Scientist: How does a small helical protein grip a surface where hydrophobic side chains lie among charges and exposed backbone? That is the problem posed by this Gcn5-related N-acetyltransferase from Cyanobacteriota.

The target sequence is: MDLESNWPQGYHLVQGSSLDRARLVATIGSAYAELGATQLGHLTKTVELYLTSPSTLWWLEKSGSTARVGFTATQSDTLGCLWLGPSINQLTGELQAYIYLVYVAPTYRRQGLGRKLMEHAKQWASHEGYSQLSLQVFTKNAPALKLYKSLGYQTQATLLTLEV

The starting 63-residue minibinder is: MPFSPEEERRRERARRRVEKQIEEYKRRAAAGDEAGKNILRLLESVYDLYFVRGARFPDLILI

This is the structural model for those sequences.
């Protein structure tokens, strides 16, 4: 199901599956490492729990990389990833789509790929019948915050921390 | 890992809301509402994920 997929030259999405658990765990680990996280042992169970039929997983690939014949992509080869699925808005109790992961590898950034992934997520959520699409973002991730604001996201809540 | 009493109250409210939506969309699906059938599928999957399999909600909103 390719909704309005007008990607930059050479890029496209490939839908993933439950066979991608190890790759997905590695990709999340890479994203967390960029944020300074050092405790990643829980990710396998998290992925097993959330990677279900109604969630969907997409890998960003570059055309001409026809490694699909006889090859399995590794963590070091992941250009980007979009993982999303159903959730419940905790304020309203309403069904919503939720982005569990949106990732573009550092060497592929600043090409509009993050924006295209987010546009794909919105189109997918609308096509599936969701009325809301939600995510969380760290405040220190200024480029992501600017992107989400330009796409019309509005803050629903703020997580506050106090050193003790 | 047990849920805190406050978290259990939030989960119970959400569970009842989802159950009501499932009952509503079962009626719509039975009446031939194709979009409603897809919403029902999504509601049942979220019910299974959070209330049968015990998934925690994504990080809670703290105000």
């Amino acid at each position: 199901m390719d909704l309005e997929s007008n990607w930059p030259q050479g890029y496209h999405l490939v839908q993933g599956s439950s066979l991608d658990r190890a790759r997905l765990v590695a990709t999340i680990g890479s994203a967390y490492a960029e944020l300074g996280a050092t405790q990643l042992g829980h990710l396998t169970k998290t992925v097993e729990l959330y990677l279900t039929s109604p969630s969907t997983l997409w890998w960003l690939e570059k055309s001409g990389s026809t490694a699909r014949v006889g090859f399995t992509a590794t963590q070091s080869d992941t250009l980007g990833c979009l993982w999303l699925g159903p959730s419940i808005n905790q304020l309203t109790g309403e069904l919503q789509a939720y982005i569990y992961l949106v990732y573009v590898a550092p060497t592929y950034r600043r090409q509009g790929l993050g924006r295209k992934l987010m546009e794909h997520a919105k189109q997918w959520a609308s096509h599936e019948g969701y009325s809301q699409l939600s995510l969380q973002v760290f405040t220190k991730n200024a480029p992501a915050l600017k992107l989400y604001k330009s796409l019309g996201y509005q803050t629903q809540a703020t997580l506050l921390t106090l050193e003790v | 890992m047990p849920f805190s009493p406050e978290e259990e109250r939030r989960r119970e409210r959400a569970r009842r809301r989802v159950e009501k939506q499932i009952e509503e969309y079962k009626r719509r699906a039975a009446a031939g509402d194709e979009a409603g059938k897809n919403i029902l599928r999504l509601l049942e999957s979220v019910y299974d994920l959070y209330f049968v399999r015990g998934a925690r909600f994504p990080d809670l909103i703290l105000i």

Colleague: It has to cover the greasy parts while leaving the polar groups with partners. Every structure and binding effect here is computed, not measured.

Scientist: Leu42, in the binder's second helix, rests on target Leu95 and Tyr130. Is the design a worse binder after L42A?

Colleague: No, it is predicted to bind better, and becomes the parent for further substitutions. Ala42 keeps both contacts and adds target Pro86. A small side chain probably lets the helix settle closer.

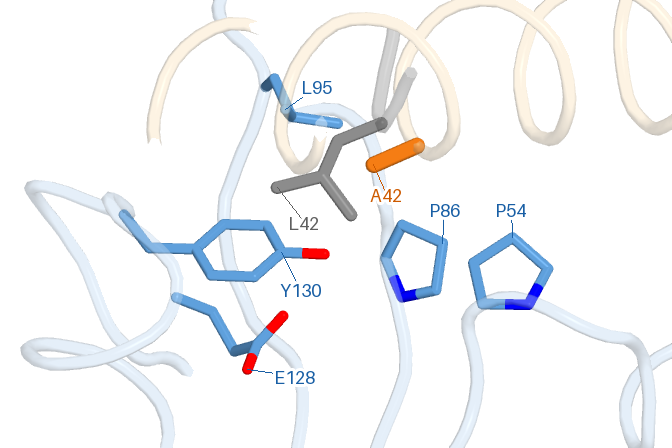
L42A beside target Pro86, Leu95 and Tyr130, with the old side chain gray, the new one orange and target residues blue. The close-ups each come from a single predicted structure, whose polar contacts are dashed; the text follows the consensus of the predictions, so the two can differ.

Scientist: Ile61, in the binder's tail, touches target Gln136. Does the I61Y variant bind less well than the parent?

Colleague: No, just as well in the prediction. The ring also reaches target Phe138, to no evident benefit, so Ile61 stays.

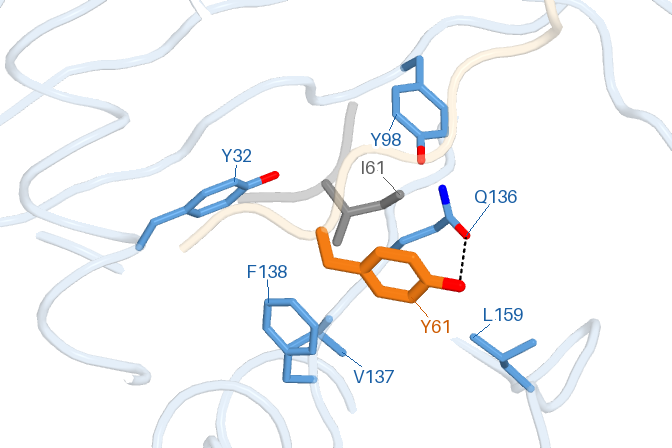
I61Y near target Gln136 and Phe138.

Scientist: Binder Phe51, in the second helix, has no consistent target contact in this parent. Gain, loss or no change from F51G?

Colleague: A large predicted loss. The variant cannot be placed reliably, so contacts offer no explanation. Glycine may destabilize the helix or remove internal packing.

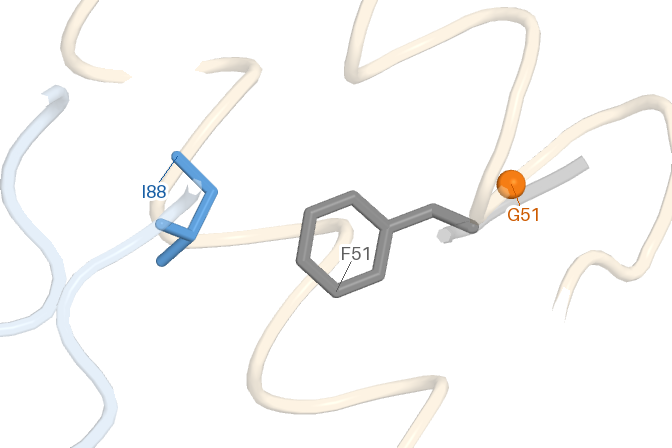
F51G near target Ile88.

Scientist: Binder Ala42 sits against target Pro86, Leu95 and Tyr130. Does A42R strengthen binding?

Colleague: No, predicted binding weakens. Arginine forms a salt bridge with target Glu128 but gives up Pro86. As with leucine, bulk seems to be the trouble.

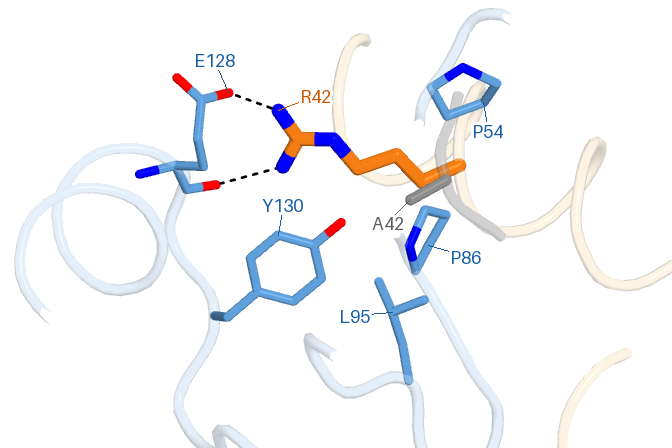
A42R among target Pro86, Leu95, Glu128 and Tyr130.

Scientist: A helical turn away, binder Asn38 hydrogen-bonds to target Glu128. Is N38F tolerated without loss of affinity?

Colleague: No, computed affinity falls. The new arrangement is uncertain, but a phenyl ring cannot replace the amide's hydrogen bond, which may explain the loss.

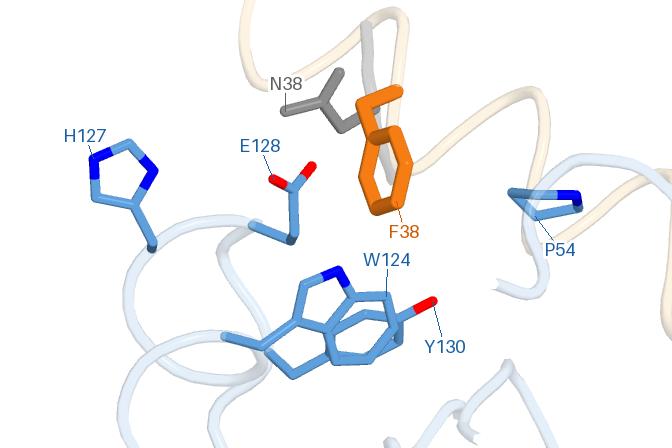
N38F near target His127, Glu128 and Tyr130.

Scientist: Binder Ala35, early in that helix, grazes target Glu128 and Gly129. Is binding worse after A35K?

Colleague: No, it is predicted to be better, and this becomes the parent. Lys35 lies along target His127, Glu128 and Gly129 and hydrogen-bonds to the backbone of Ser126. Its length apparently spans a gap that alanine cannot.

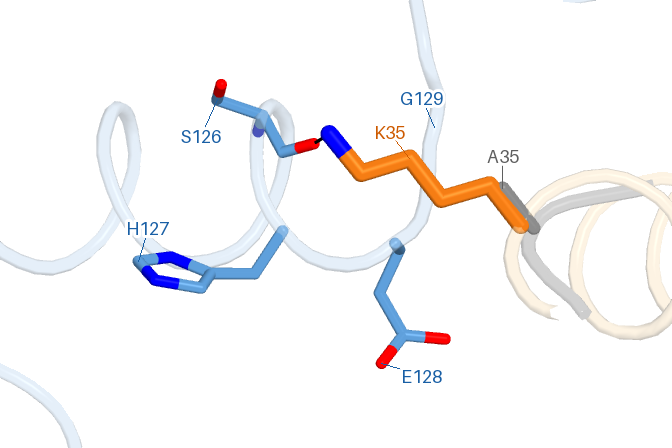
A35K beside target Ser126, His127, Glu128 and Gly129.

Scientist: Binder Val46, in the second helix, covers target Pro86, Ser87, Ile88 and Leu95. In the tail, Ala55 touches target Leu49, Pro58 target Ser87, and Leu62 target Ile28, Tyr32 and Tyr100. Does the V46N+A55W+P58Q+L62F variant bind less well?

Colleague: Yes, less well in the model. Trp55 adds a hydrogen bond to target Tyr50 and Phe62 shifts to target Gln136 and Phe138, while Asn46 and Gln58 lose target Ser87. Burying a polar amide at 46 may be costly, but no substitution can be blamed alone.

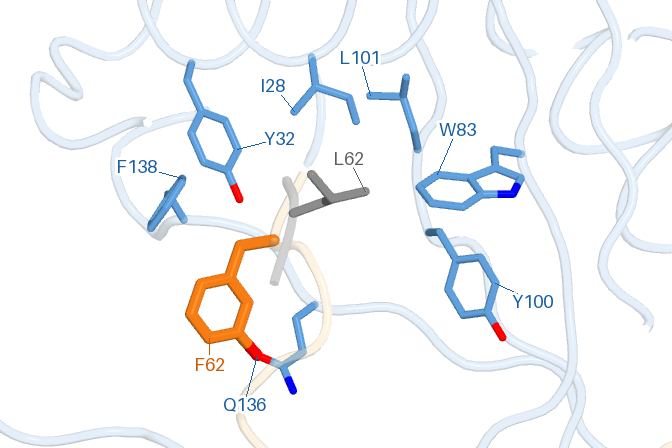
L62F among target Tyr32, Tyr100, Gln136 and Phe138.

Scientist: Leu60 in the binder's tail only brushes target Tyr32 and Gln136. Gain, loss or no change from L60P?

Colleague: No predicted change, so the parent stands. Pro60 reaches target Thr46, Tyr50 and Tyr100, but binder Arg56 loses its backbone hydrogen bond to target Tyr50. The effects may cancel.

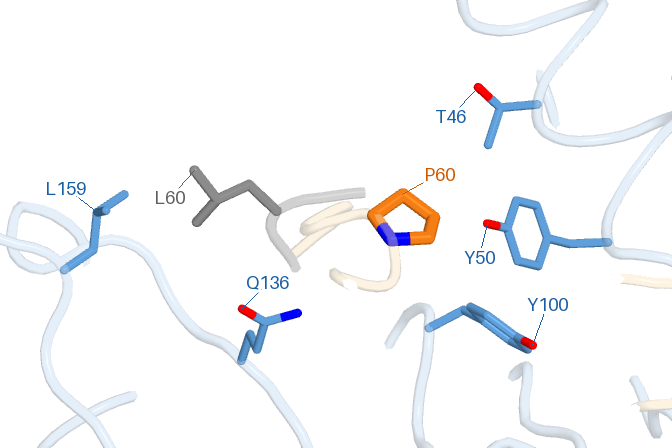
L60P near target Thr46, Tyr50 and Tyr100.

Scientist: Binder Arg53, late in the second helix, skims target Leu49. Does R53K strengthen binding?

Colleague: No, modelled binding stays about the same, and Arg53 remains. Lysine finds no lasting partner, which suggests a peripheral position.

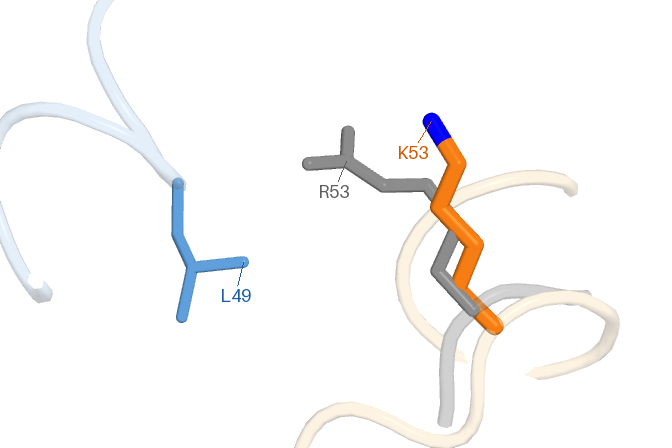
R53K near target Leu49.

Scientist: In the same helix, binder Ile39 nestles against target Leu95, Gly129 and Tyr130. Is I39F tolerated?

Colleague: No, predicted affinity drops sharply. Phe39 touches the same residues, but binder Lys35 and Asn38 lose their hydrogen bonds to the target backbone. The larger ring probably wedges the helix away from the target.

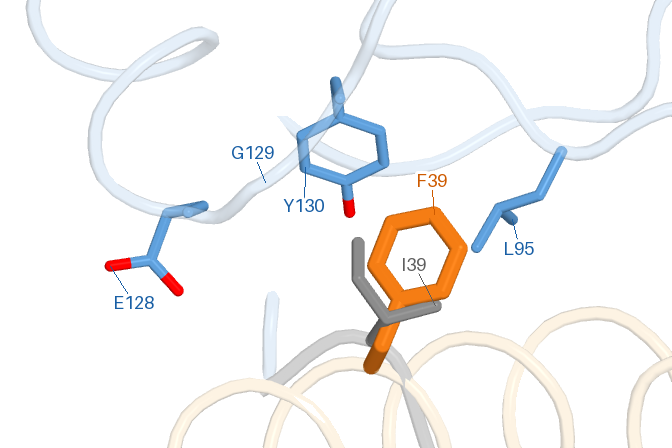
I39F against target Leu95, Gly129 and Tyr130.

Scientist: Asp59 in the binder's tail makes a backbone hydrogen bond to target Gln136. Does D59Q make a worse binder?

Colleague: No, it is expected to bind about the same, and Asp59 is kept. Gln59 only grazes target Tyr98 and Gln136, so that bond seems to matter little.

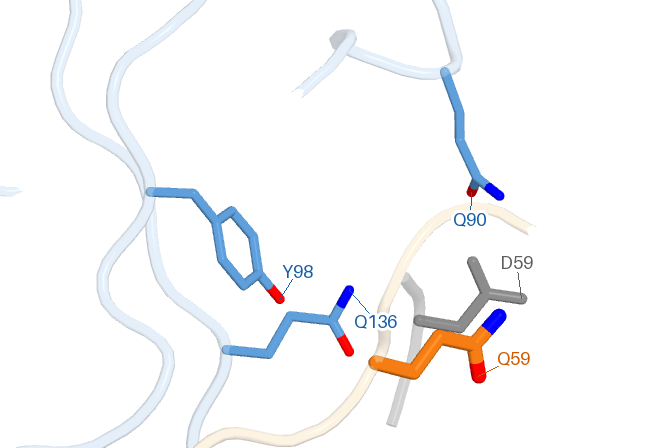
D59Q near target Tyr98 and Gln136.

Scientist: Gln21, in the binder's first helix, hydrogen-bonds to target Glu94. Does the Q21I variant bind less well?

Colleague: Yes, far less well by prediction. Ile21 hardly reaches target Gly93, and binder Asn38 and Ser45 lose hydrogen bonds too. Glutamine's long polar side chain may help position both helices.

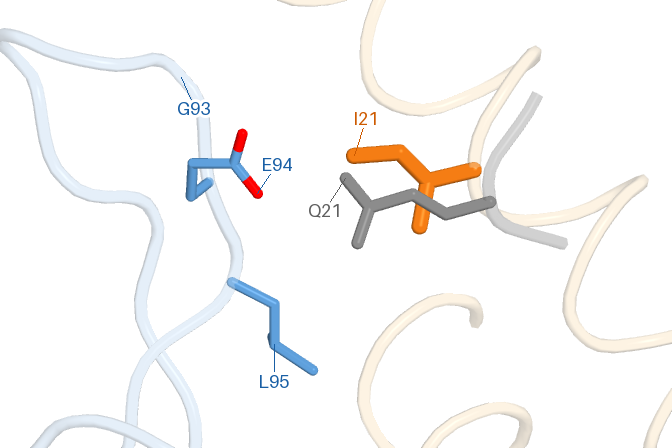
Q21I beside target Gly93, Glu94 and Leu95.

Scientist: In the present parent, binder Ile61 touches target Tyr50 and Tyr100, and its backbone bonds to target Tyr32. Gain, loss or no change from I61Y here?

Colleague: No predicted change, so it is not adopted. Tyr61 merely brushes target Tyr32 and Gln136, while binder Ile63 picks up target Ile99. The tail seems able to rearrange at little cost.

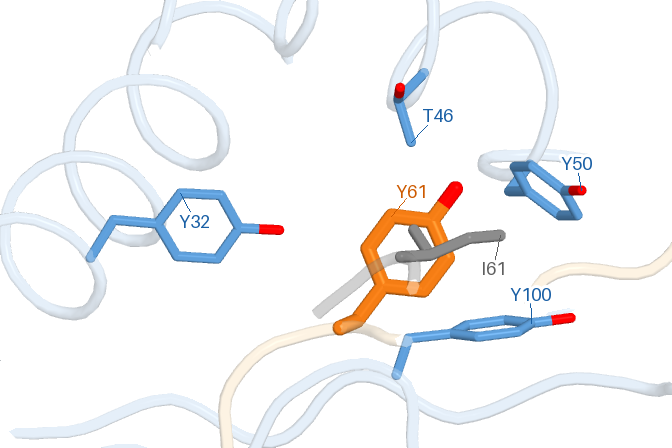
I61Y near target Tyr32, Tyr50 and Tyr100.

Scientist: In the binder's second helix, Glu44 has no regular partner and Leu49 meets the target's own Leu49 and Tyr50. In the tail, Pro58 touches target Ser87, and Leu60 skims target Tyr32 and Gln136. Does E44L+L49R+P58E+L60F strengthen binding?

Colleague: Yes, predicted binding strengthens, and all four enter the parent. Arg49 hydrogen-bonds to target Tyr100 and the backbone of target Leu49 and Pro86. Phe60 lies against target Thr46, Trp83 and Tyr100, while Leu44 and Glu58 make little or no contact. The new bonds and aromatic packing are plausible causes, though neither is isolated.

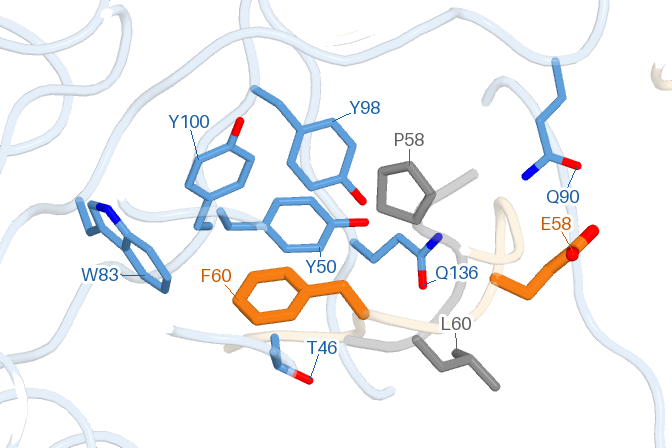
L60F+P58E near target Thr46, Trp83, Gln90 and Tyr100.

Scientist: Binder Lys35 holds target Ser126 through Gly129, Ala42 fits against target Pro86, Leu95 and Tyr130, Arg49 makes those new bonds, and Ile61 now touches target Gln136 and Phe138. Is K35R+A42R+R49L+I61T tolerated?

Colleague: No, much of the computed affinity is lost. Arg35 loses the bond to target Ser126, Arg42 loses target Pro86, and binder Leu49 cannot make arginine's hydrogen bonds. Thr61 still touches target Phe138. A42R is unfavorable alone in an earlier parent, but its share here is unknown.

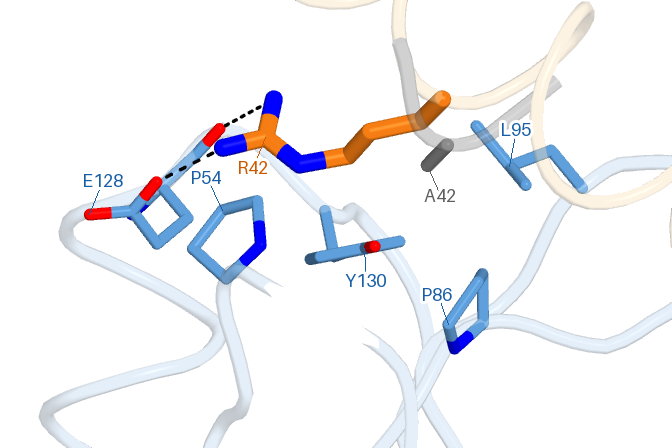
A42R beside target Pro86, Glu128 and Tyr130.

Scientist: On the binder's second helix, Asn38 bonds to the backbone of target Glu128, and Leu43 touches target Leu95. In the tail, Ala55 grazes target Leu49, and Ile63 meets target Ala31 and Leu35. Is binding worse after N38L+L43I+A55S+I63M?

Colleague: Yes, it is predicted to be far worse. Ile43 and Ser55 sit much as their predecessors do, and Met63 reaches target Val102 and Tyr103. Leu38 loses the hydrogen bond, and binder Lys35 loses some packing. That echoes N38F, though the other substitutions may contribute.

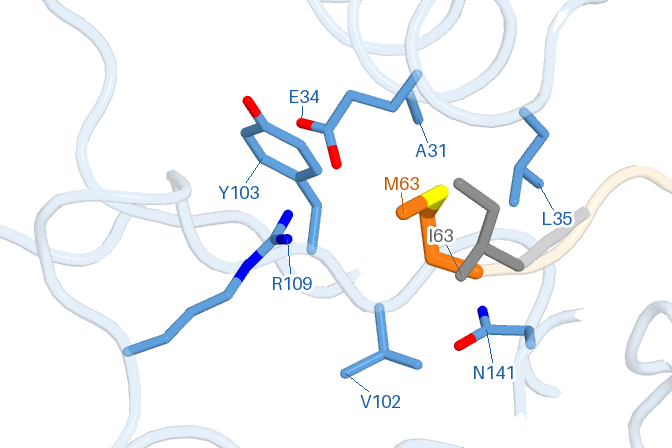
I63M among target Ala31, Leu35, Val102 and Tyr103.

Scientist: Glu58 in the binder's tail scarcely reaches target Gln90. Does the E58H variant bind less well?

Colleague: No, just as well in the model, and the parent is unchanged. His58 hydrogen-bonds to Gln90, but binder Phe60 trades its partners for target Tyr98, perhaps offsetting that.

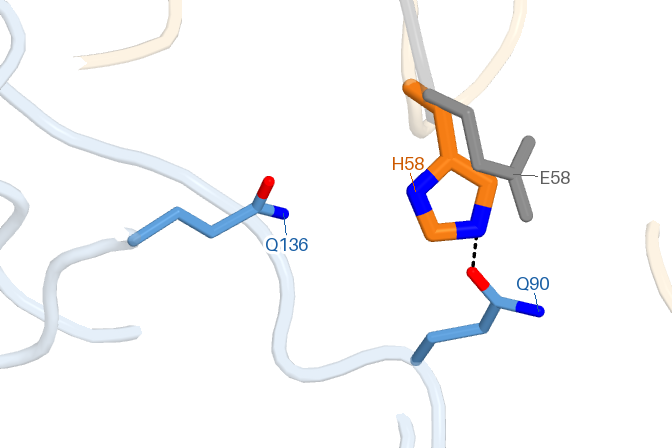
E58H near target Gln90 and Gln136.

Scientist: Arg17, in the binder's first helix, lies on target Thr92 and Gly93 and bonds to the Thr92 backbone. Gain, loss or no change from R17Q?

Colleague: No change in predicted binding, so Arg17 stays. Gln17 keeps only the contact with target Gly93, suggesting that the bond is dispensable.

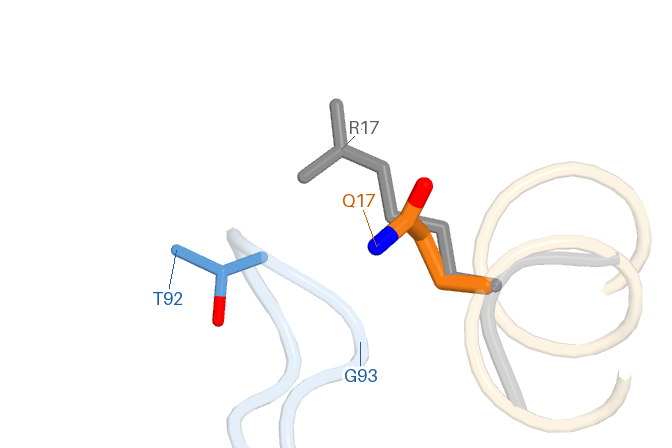
R17Q beside target Thr92 and Gly93.

Scientist: Binder Ala42 and Arg49 both engage target Pro86 among other residues, Glu58 skims target Gln90, and Phe60 rests on target Thr46, Trp83 and Tyr100. Does A42L+R49L+E58Y+F60L strengthen binding?

Colleague: No, predicted binding gets much weaker. Tyr58 settles on target Gln90, but Leu42 loses target Pro86, the hydrogen bonds from binder position 49 vanish, and Leu60 moves to target Gln136. Undoing several adopted substitutions together is the likely cause.

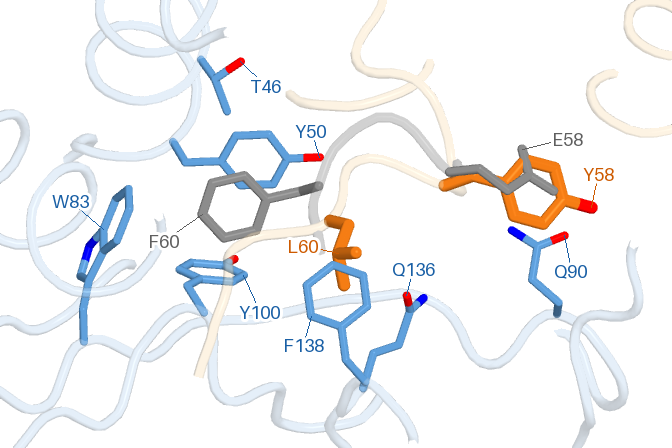
F60L+E58Y near target Trp83, Gln90, Tyr100 and Gln136.

Scientist: Which design comes out best overall?

Colleague: The one carrying A35K+L42A+E44L+L49R+P58E+L60F. It is predicted to bind far better than the start, with a confidently modelled interface.

Its sequence is: MPFSPEEERRRERARRRVEKQIEEYKRRAAAGDEKGKNILRALLSVYDRYFVRGARFEDFILI

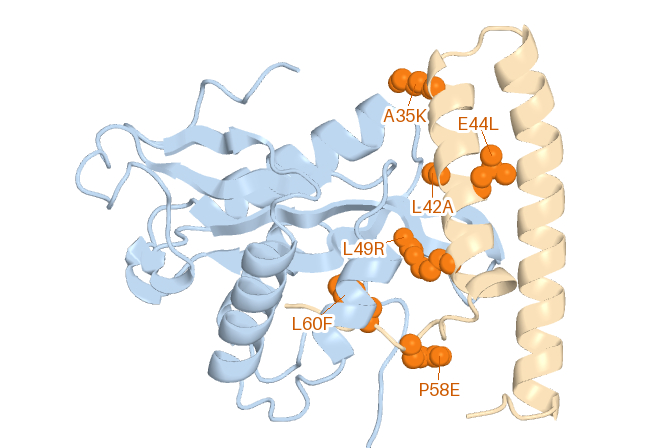
The whole final complex, with the target pale blue, the binder pale orange and side chains that differ from the start as orange spheres.

Scientist: So what does this target want from a binder?

Colleague: The predictions favor a helix fitted closely over target Pro86, Ile88, Leu95 and Tyr130. On the binder, that means a small residue at 42, isoleucine rather than a ring at 39, and probably a hydrophobic one at 46. Around this patch they favor polar side chains that reach the target backbone: Gln21, Lys35 and Asn38. Binder Arg49 and an aromatic at 60 also look useful, though only combined substitutions support them.

They disfavor bulk at binder positions 39 and 42, hydrophobic replacements at 21 and 38, and glycine at 51. Single substitutions at 17, 53 and 58 through 61 make little predicted difference, even when they add contacts, so the fit of the helix and its surrounding hydrogen bonds come first.